# Fitting a helical minibinder to an IPT/TIG domain

A surface that mixes charged groups with small nonpolar patches poses an awkward chemical problem: a binder has to cover the greasy parts without stripping water from charges it cannot pair. The surface here belonged to an IPT/TIG domain-containing protein from Nonomuraea, and the binder was a 68-residue minibinder that met it with two helices. Every structure and binding effect described here was computed, and none was measured.

Target sequence: MPLKIGNFNPDRGKPRDLIRITGEGFVRGTQVIFFPDREGYDVTVKTAGELTVKVPEVVETGVIHLRNPDGESSSSTKSFTVQEPPIYITQLKPTSGQVGEKIIIAGHGFDLNGRKGTVKFGSYVATQIDWSSDILIRATIPANARAGEVHIEVATHHGTARSPQPFTIK

Starting binder: NNNISDYERRFLEKKIRKKLRIRFWLLERMEYLREKEGKKGEKEIAKLDKEYQKNFDEVIKLFEKLDQ

Structure prediction before any mutation:
């Protein structure tokens, strides 16, 4: 049987989730490639028409591609949807500063699309924010902030995210 | 401040976006292992932490270019 991907279930998930794939031509050594180029792991070929696979780290929403050792390949028609928070903070630069200094907050979900957003340094609300990007914003440490260790919070219509790193107000 | 081109700025932002996404999933994976596997997951956490630290250094370098 030629290699052919039929369906997969569930059609959305996150890294480490188990996905069942049906089709034709599955063999020992069939690879499962998640978008854009990430190989799934723990592939278990149950029959020539059914396998299971675990979603790898660093995947994006997109089609699933199968590849056999003989070079045959097949791509799905529907996309596997990666579930991730619609907003998150992954990086601060720097991680300390004095009132009045600007810092970079990096992550995802900072697009305002005409709506309001807020940035807090602990309990202190920033009033000077450059919302120029959905992944990088710049916020000035508020003048009323007192020295101490806080976490930065960004809120948009996508939700609220808290920095994984602490931030030191000097 | 060296003026970087619009193309170069977009290229750097694309690289940063990818690395921030990698950092998010590395953090999520390590947290999952701590919660669900305890001591059994420690070898994998150490491997992931090494990758996380490498990714962190690279992101810092890219931010330095954007700040110029």
């Amino acid at each position: 049987m030629p290699l052919k991907i039929g369906n997969f279930n569930p059609d959305r998930g996150k890294p480490r989730d188990l996905i069942r794939i049906t089709g034709e031509g599955f063999v020992r050594g069939t690879q499962v490639i998640f978008f854009p180029d990430r190989e799934g792991y723990d592939v278990t070929v149950k029959t020539a028409g059914e396998l299971t696979v675990k979603v790898p780290e660093v995947v994006e929403t997109g089609v699933i591609h199968l590849r056999n050792p003989d070079g045959e390949s097949s791509s799905s028609t529907k996309s596997f949807t990666v579930q991730e928070p619609p907003i998150y903070i992954t990086q601060l630069k720097p991680t300390s500063g004095q009132v009045g200094e600007k810092i970079i907050i990096a992550g995802h979900g900072f697009d305002l699309n005409g709506r309001k957003g807020t940035v807090k340094f602990g309990s202190y609300v920033a009033t000077q924010i450059d919302w120029s990007s959905d992944i990088l914003i710049r916020a000035t440490i508020p003048a009323n902030a007192r020295a101490g260790e806080v976490h930065i919070e960004v809120a948009t219509h996508h939700g609220t995210a808290r920095s994984p790193q602490p931030f030191t107000i000097k | 401040n060296n003026n970087i081109s619009d193309y170069e700025r977009r290229f750097l932002e694309k690289k940063i976006r990818k690395k921030l996404r990698i950092r998010f999933w590395l953090l999520e994976r390590m947290e999952y292992l701590r919660e669900k596997e305890g001591k059994k997951g420690e070898k994998e956490i150490a491997k992931l932490d090494k990758e996380y630290q490498k990714n962190f250094d690279e992101v810092i370098k890219l931010f330095e270019k954007l700040d110029q």

Each trial altered the working design, meaning the best binder up to that point. Substituted residues always belong to the binder.

## Trial 1: Arg29→Asn

Arg29, on the first helix, formed a salt bridge with target Glu57 but sat near the like charge of target Arg16. Against the working design, Arg29→Asn was predicted to tie on binding, and it was not kept. The asparagine hydrogen-bonded to both target residues, so relief from repulsion may have offset the lost bridge.

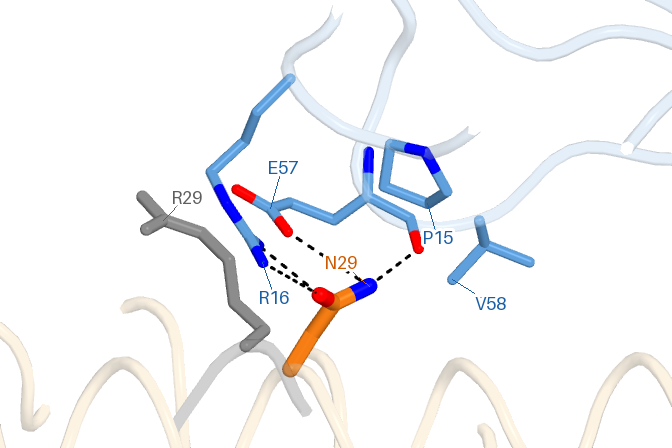
Arg29→Asn near target Arg16 and Glu57, with the old side chain gray, the new one orange and target residues blue. Only one of the repeated predictions is pictured each time, with dashes for its possible hydrogen bonds; some don't hold up in repeat predictions, and the text doesn't count them.

## Trial 2: Phe24→Val/Glu44→Gln

Phe24, on the first helix, lay against target Pro85 and Tyr88, while Glu44, on the second, had no lasting contact. The variant was predicted to bind far more loosely and was dropped. It could not be placed reliably on the target. Valine was plausibly too short to cover those rings, though its effect was not isolated.

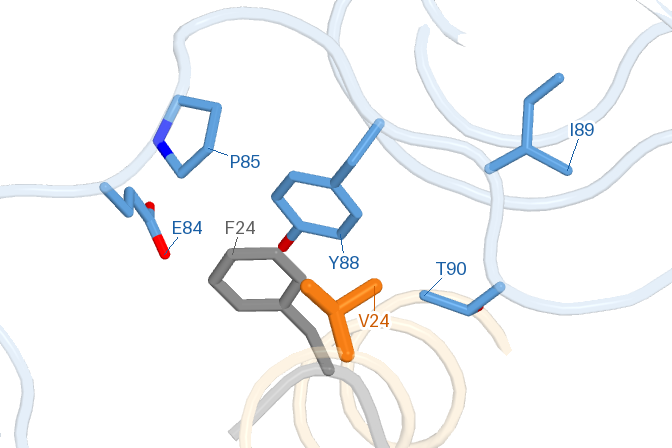
Phe24→Val, with the variant laid onto the earlier pose near target Pro85 and Tyr88.

## Trial 3: Phe24→Asn/Glu64→Asp

The same phenylalanine changed alongside Glu64, which grazed target Lys93 from the second helix. This pair greatly weakened the modelled interaction, again leaving no trustworthy pose. Two such results sharing position 24 suggested that the proline and tyrosine patch needed a sizeable nonpolar partner.

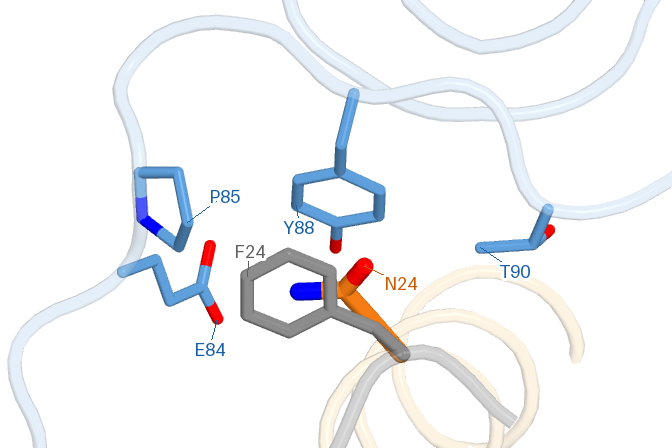
Phe24→Asn beside target Glu84, Pro85 and Tyr88.

## Trial 4: Phe63→Ile

Phe63, on the second helix, spread across target Gln91, Lys93, Ala106 and Leu136. Isoleucine brought a large gain in predicted affinity and entered the working design. Of those partners it retained only Leu136, so the contacts alone did not explain the gain. Perhaps the smaller side chain let the helices settle better against the target's strands.

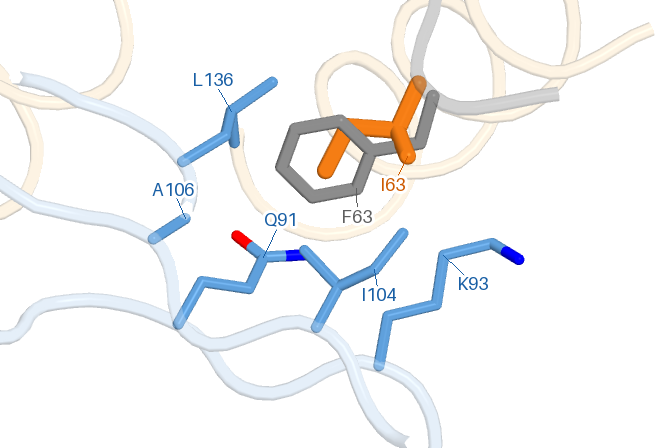
Phe63→Ile among target Gln91, Lys93, Ala106 and Leu136.

## Trial 5: Asn2→Pro/Lys14→Arg/Arg23→Glu/Asp67→Glu

Binder Asn2, in the terminal loop, and Lys14, on the first helix, made no persistent contacts. Arg23 hydrogen-bonded to target Gln91 and the backbone of Thr90, and Asp67, ending the second helix, paired with target Arg138. The combination likely won on binding in the calculation, and all four substitutions were carried forward.

Glu23 hydrogen-bonded to the same two residues, Glu67 kept the salt bridge, and binder Tyr52 gained a hydrogen bond to the Thr90 backbone. Extra negative charge may have suited this rather basic region, but no single substitution could take the credit.

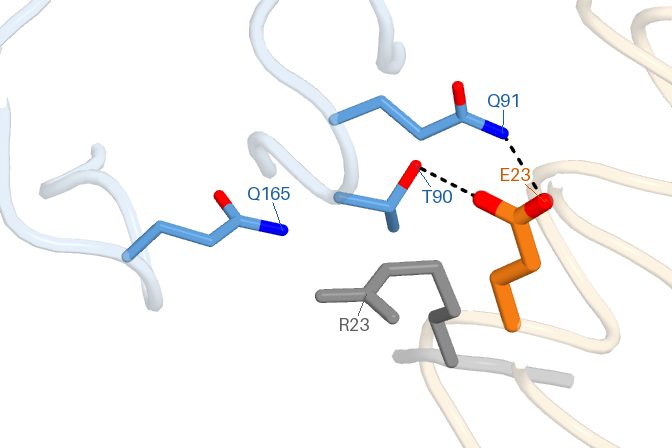
Arg23→Glu beside target Thr90, Gln91 and Gln165.

## Trial 6: Lys18→Tyr/Phe24→Met

On the first helix, Lys18 formed a salt bridge with target Glu60, and Phe24 still covered target Pro85 and Tyr88. The variant was predicted to bind more tightly and became the working design.

Tyr18 traded the bridge for contact with target Val58, while Met24 kept both ring contacts and added target Glu84. Binder Glu28 also paired with target Lys14. Either substitution might have helped, but position 24 evidently did not require an aromatic ring: a long, flexible, nonpolar chain could serve.

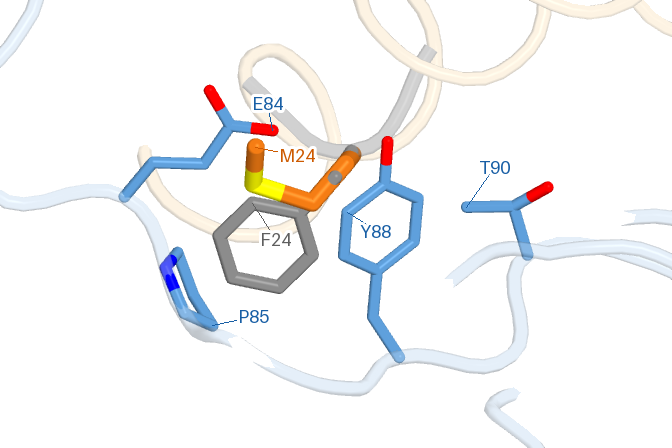
Phe24→Met beside target Glu84, Pro85 and Tyr88.

## Trial 7: Glu28→Pro

Glu28 held its salt bridge to target Lys14 from within the first helix. Proline here severely weakened the predicted interaction and was rejected. The bridge vanished, leaving a glancing contact with target Arg16. Proline also cannot donate a backbone hydrogen bond, so it probably disturbed the helix carrying much of the interface.

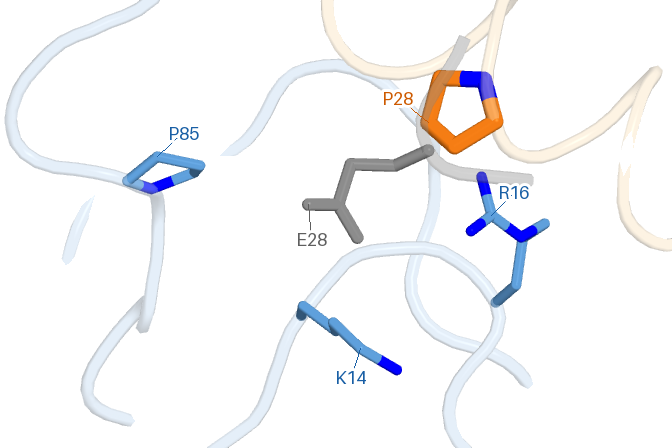
Glu28→Pro near target Lys14 and Arg16.

## Trial 8: Phe56→Val

Phe56, on the second helix, rested against target Gln91 and made a backbone hydrogen bond to it. Valine produced essentially no change in computed affinity, so the phenylalanine stayed. Both interactions survived, suggesting that the ring itself added little.

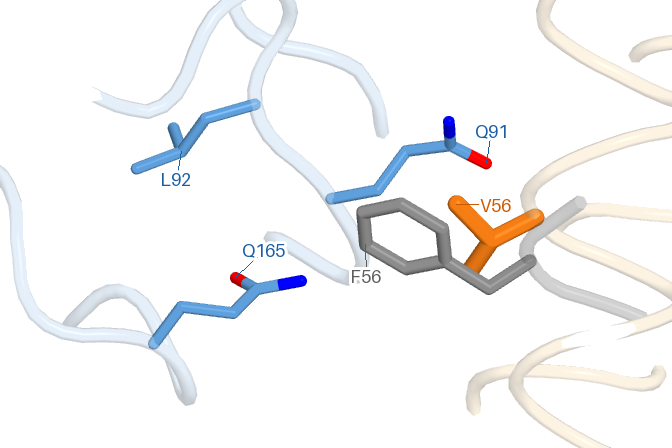
Phe56→Val beside target Gln91, Leu92 and Gln165.

## Trial 9: Glu13→Phe/Tyr18→Val/Trp25→Asp/Ile60→Trp

On the first helix, Glu13 brushed target Ile135, Tyr18 touched target Val58, and Trp25 nestled among target Lys14, Pro15, Val82, Gln83 and Glu84. On the second, Ile60 met target Lys93. Against the working design, the set lost heavily on predicted binding.

Phe13 and Trp60 picked up contacts and Val18 kept its partner, but Asp25 abandoned the tryptophan's site and sat near the negative charge of target Glu57. Replacing a broad ring with a poorly placed carboxylate was the likeliest cost.

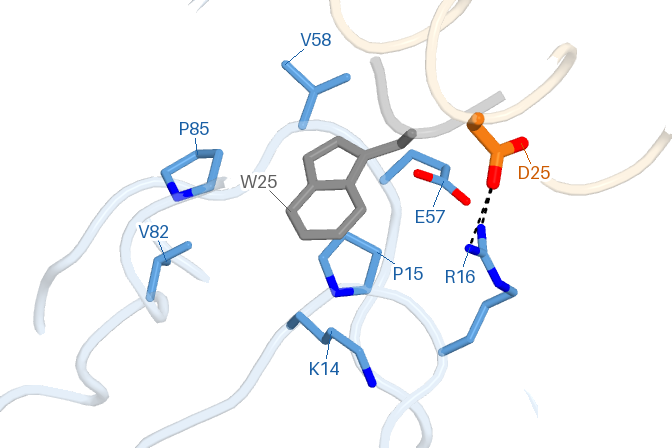
Trp25→Asp among target Lys14, Pro15, Glu57 and Val82.

## Trial 10: Arg17→Asn/Ile60→Trp

Arg17, on the first helix, formed a salt bridge with target Asp134 and leaned on target Ile135; Ile60 met target Lys93. The variant was expected to bind more loosely and was set aside. Asn17 hydrogen-bonded to target His108 but lost the bridge, while Trp60 additionally reached target Ile104. The missing charge pair or the added bulk could have been responsible.

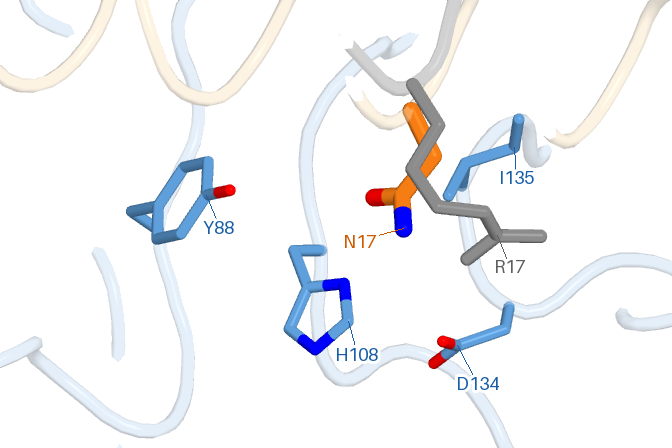
Arg17→Asn near target His108, Asp134 and Ile135.

## Trial 11: Glu23→Leu/Leu27→Trp

Glu23 hydrogen-bonded to target Thr90, and Leu27, a helical turn away, touched target Thr90 and Pro164. Together the substitutions sharply weakened the modelled interaction and were discarded. Leu23 still touched the threonine but could not hydrogen-bond, and Trp27 kept only Pro164. A hydroxyl left without its partner and an oversized ring were both plausible causes.

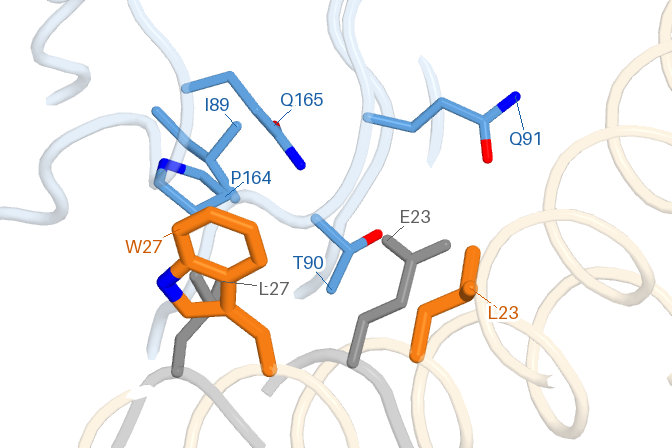
Glu23→Leu/Leu27→Trp around target Thr90, Gln91 and Pro164.

## Trial 12: Arg17→Trp/Leu48→Ala/Glu64→Val/Glu67→Tyr

Arg17 paired with target Asp134, and Glu67 with target Lys93 and Arg138. Leu48 and Glu64 only skimmed target Arg16 and Lys93, respectively. The result was a loss in predicted affinity, and the working design stood. Trp17 lay against target His108 and Ile135, and Tyr67 against target Ile104, Leu136 and Arg138. The new aromatic contacts apparently did not repay the salt bridges they replaced.

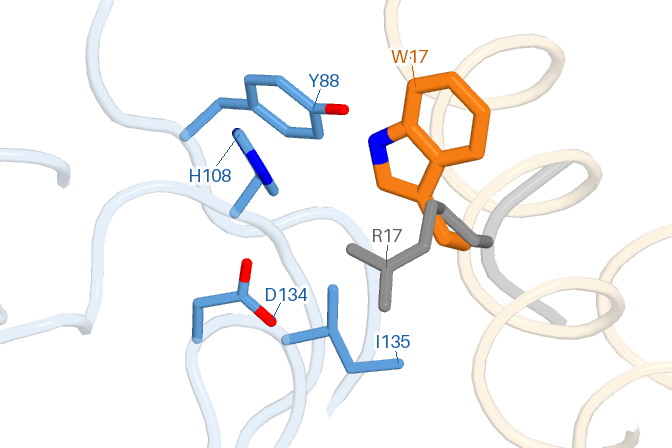
Arg17→Trp near target His108, Asp134 and Ile135.

## Trial 13: Arg29→Asn/Tyr52→Ile

Arg29 now lay against target Arg16, while Tyr52, on the second helix, hydrogen-bonded to target Gln165 and the Thr90 backbone. The pair likely lost on binding in the model and was not adopted. Asn29 touched target Glu57, and Ile52 scarcely reached target Gln91. Since Arg29→Asn alone had tied, albeit in an earlier design, the tyrosine's lost hydrogen bonds were the stronger suspect.

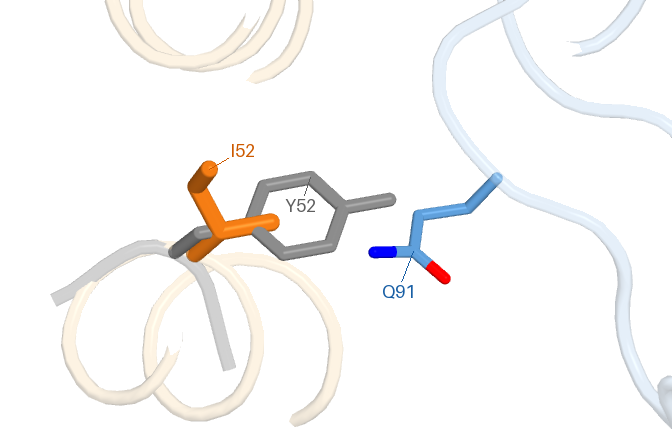
Tyr52→Ile near target Gln91, with the old binder laid onto the new pose.

## Trial 14: Arg21→Val/Glu23→His/Met24→Tyr/Phe56→Gln

Arg21, on the first helix, touched target Val58, paired with target Glu84 and hydrogen-bonded to the backbone of target Val59. Glu23 bonded to target Thr90, Met24 covered the Pro85 patch, and Phe56 met target Gln91. The variant was predicted to bind much more loosely and was dropped.

Val21 merely touched target Pro85. His23 and Gln56 kept their neighbors without the hydrogen bonds, while Tyr24 still covered the patch. The loss of polar interactions, particularly the arginine's, offered a reasonable explanation.

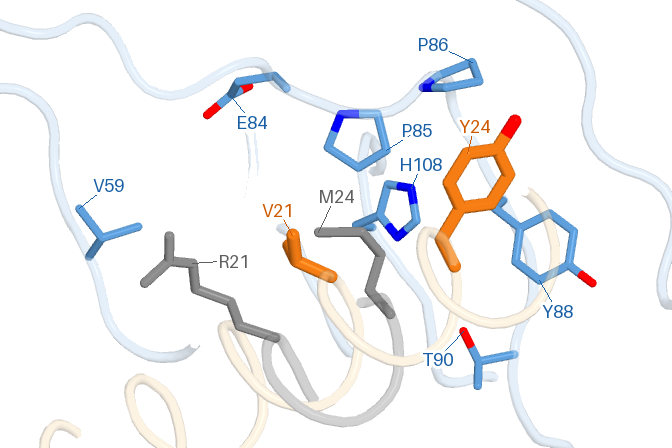
Arg21→Val/Met24→Tyr near target Val59, Glu84, Pro85 and Tyr88.

## Trial 15: Phe56→His/Leu66→His

Both sites lay on the second helix, where Phe56 contacted target Gln91 and Leu66 just reached target Leu136. The histidines greatly weakened the computed interaction and were rejected. Yet His56 added a hydrogen bond to Gln91 and His66 rested against Leu136, so their contacts did not account for the loss. Partly burying polar rings may have been costly.

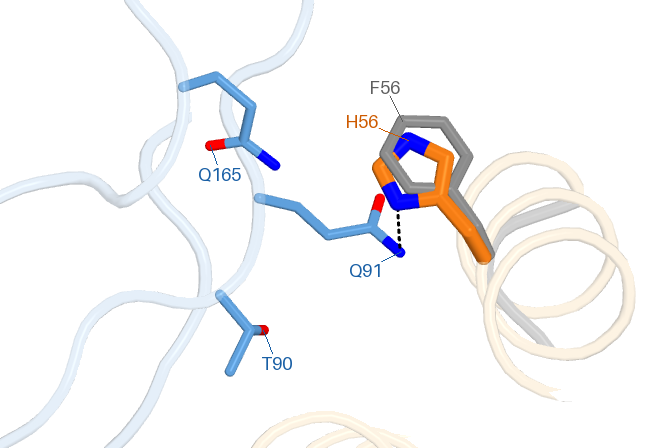
Phe56→His near target Thr90 and Gln91, with the old binder laid onto the new pose.

## Trial 16: Arg17→Glu/Arg21→Ser/Leu26→Met/Arg29→His

Along the first helix, Arg17 and Arg21 paired with target Asp134 and Glu84, Leu26 had no regular partner, and Arg29 adjoined target Arg16. Predicted affinity fell, and nothing was kept. Glu17 hydrogen-bonded to target His108 but put negative charge beside Asp134, while Ser21 offered Glu84 only a hydrogen bond. Giving up both salt bridges probably mattered more than the contacts Met26 and His29 made with target Val58 and Glu57.

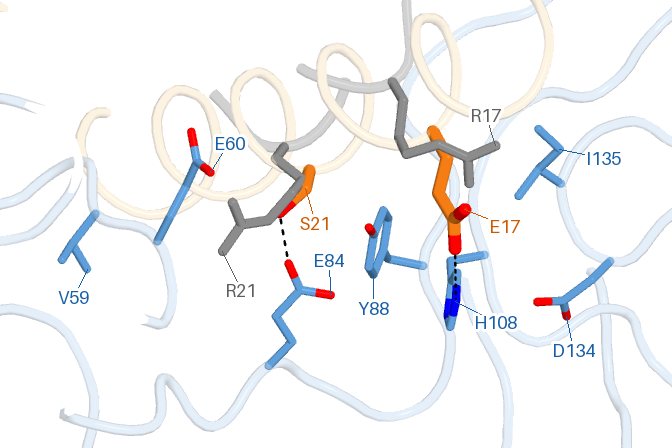
Arg17→Glu/Arg21→Ser near target Glu84, His108 and Asp134.

## Trial 17: Leu20→Met/Arg21→Gln/Leu48→Ser/Ile63→Leu

Leu20 sat against target Gln91, Ala106 and Gly107, next to Arg21 and its bridge to target Glu84. Leu48 grazed target Arg16, and Ile63 touched target Lys93, Ile104 and Leu136. Against the working design, this set was predicted to lose badly on binding.

Met20 lost Gln91, Gln21 made only faint contacts, Ser48 had no consistent partner, and Leu63 kept just Leu136. Binder Arg17 swung from target Asp134 to Glu84, suggesting that one arginine could not serve both acids.

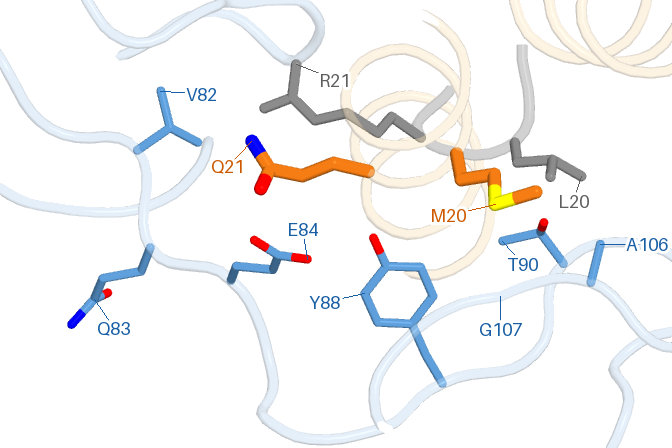
Leu20→Met/Arg21→Gln near target Glu84, Tyr88, Ala106 and Gly107.

## Trial 18: Arg21→Ser/Met24→Arg

Arg21 engaged target Val58, Val59 and Glu84, and Met24 lay over target Glu84, Pro85 and Tyr88. The variant was predicted to bind far more loosely and was not retained. Ser21 made only marginal contacts, and Arg24 reached Pro85 and Tyr88 without pairing with Glu84. Moving the charge one turn along the helix apparently could not replace it.

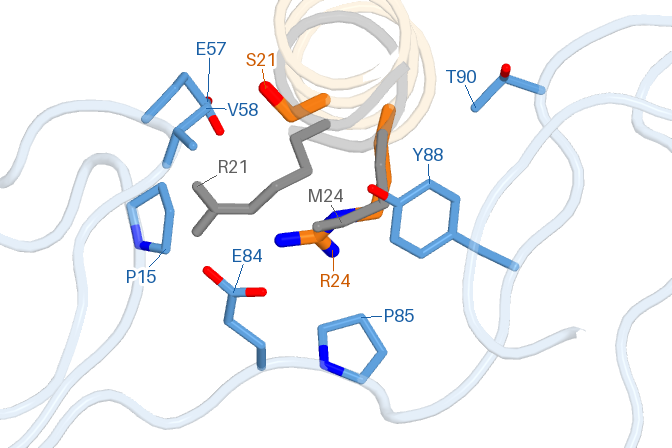
Arg21→Ser/Met24→Arg near target Val58, Glu84, Pro85 and Tyr88.

## The final design

The best design overall came from trial 6 and carried Asn2→Pro/Lys14→Arg/Lys18→Tyr/Arg23→Glu/Phe24→Met/Phe63→Ile/Asp67→Glu. It was predicted to bind far better than the starting binder, with a confidently modelled interface.

Final binder: NPNISDYERRFLERKIRYKLRIEMWLLERMEYLREKEGKKGEKEIAKLDKEYQKNFDEVIKLIEKLEQ

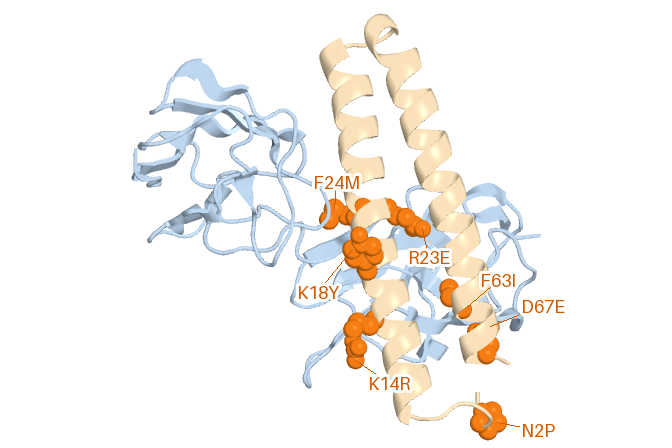
The final complex, with the target pale blue, the binder pale orange and side chains that differ from the start as orange spheres.

## What this target wants

On the first helix, the predictions favored arginines at 17 and 21, facing target Asp134 and Glu84. Every variant replacing either fared worse, though each carried other substitutions too. They also favored a sizeable nonpolar residue at 24, methionine or phenylalanine, over target Pro85 and Tyr88, and tryptophan at 25 beside target Pro15 and Val82. Around target Thr90, the preferred designs had hydrogen-bonding partners at 23 and 52, with leucines nearby at 20 and 27.

On the second helix, the clearest single preference was isoleucine over phenylalanine at 63, against target Leu136. An acid at 67 suited target Lys93 and Arg138. Position 56 tolerated valine, much as 29 on the first helix tolerated asparagine.

The predictions argued against proline at 28, short or charged side chains at 24, acids facing target acids, and histidines together at 56 and 66. They generally favored keeping well-placed salt bridges and hydrogen bonds over adding bulk, although the bridge from position 18 proved dispensable.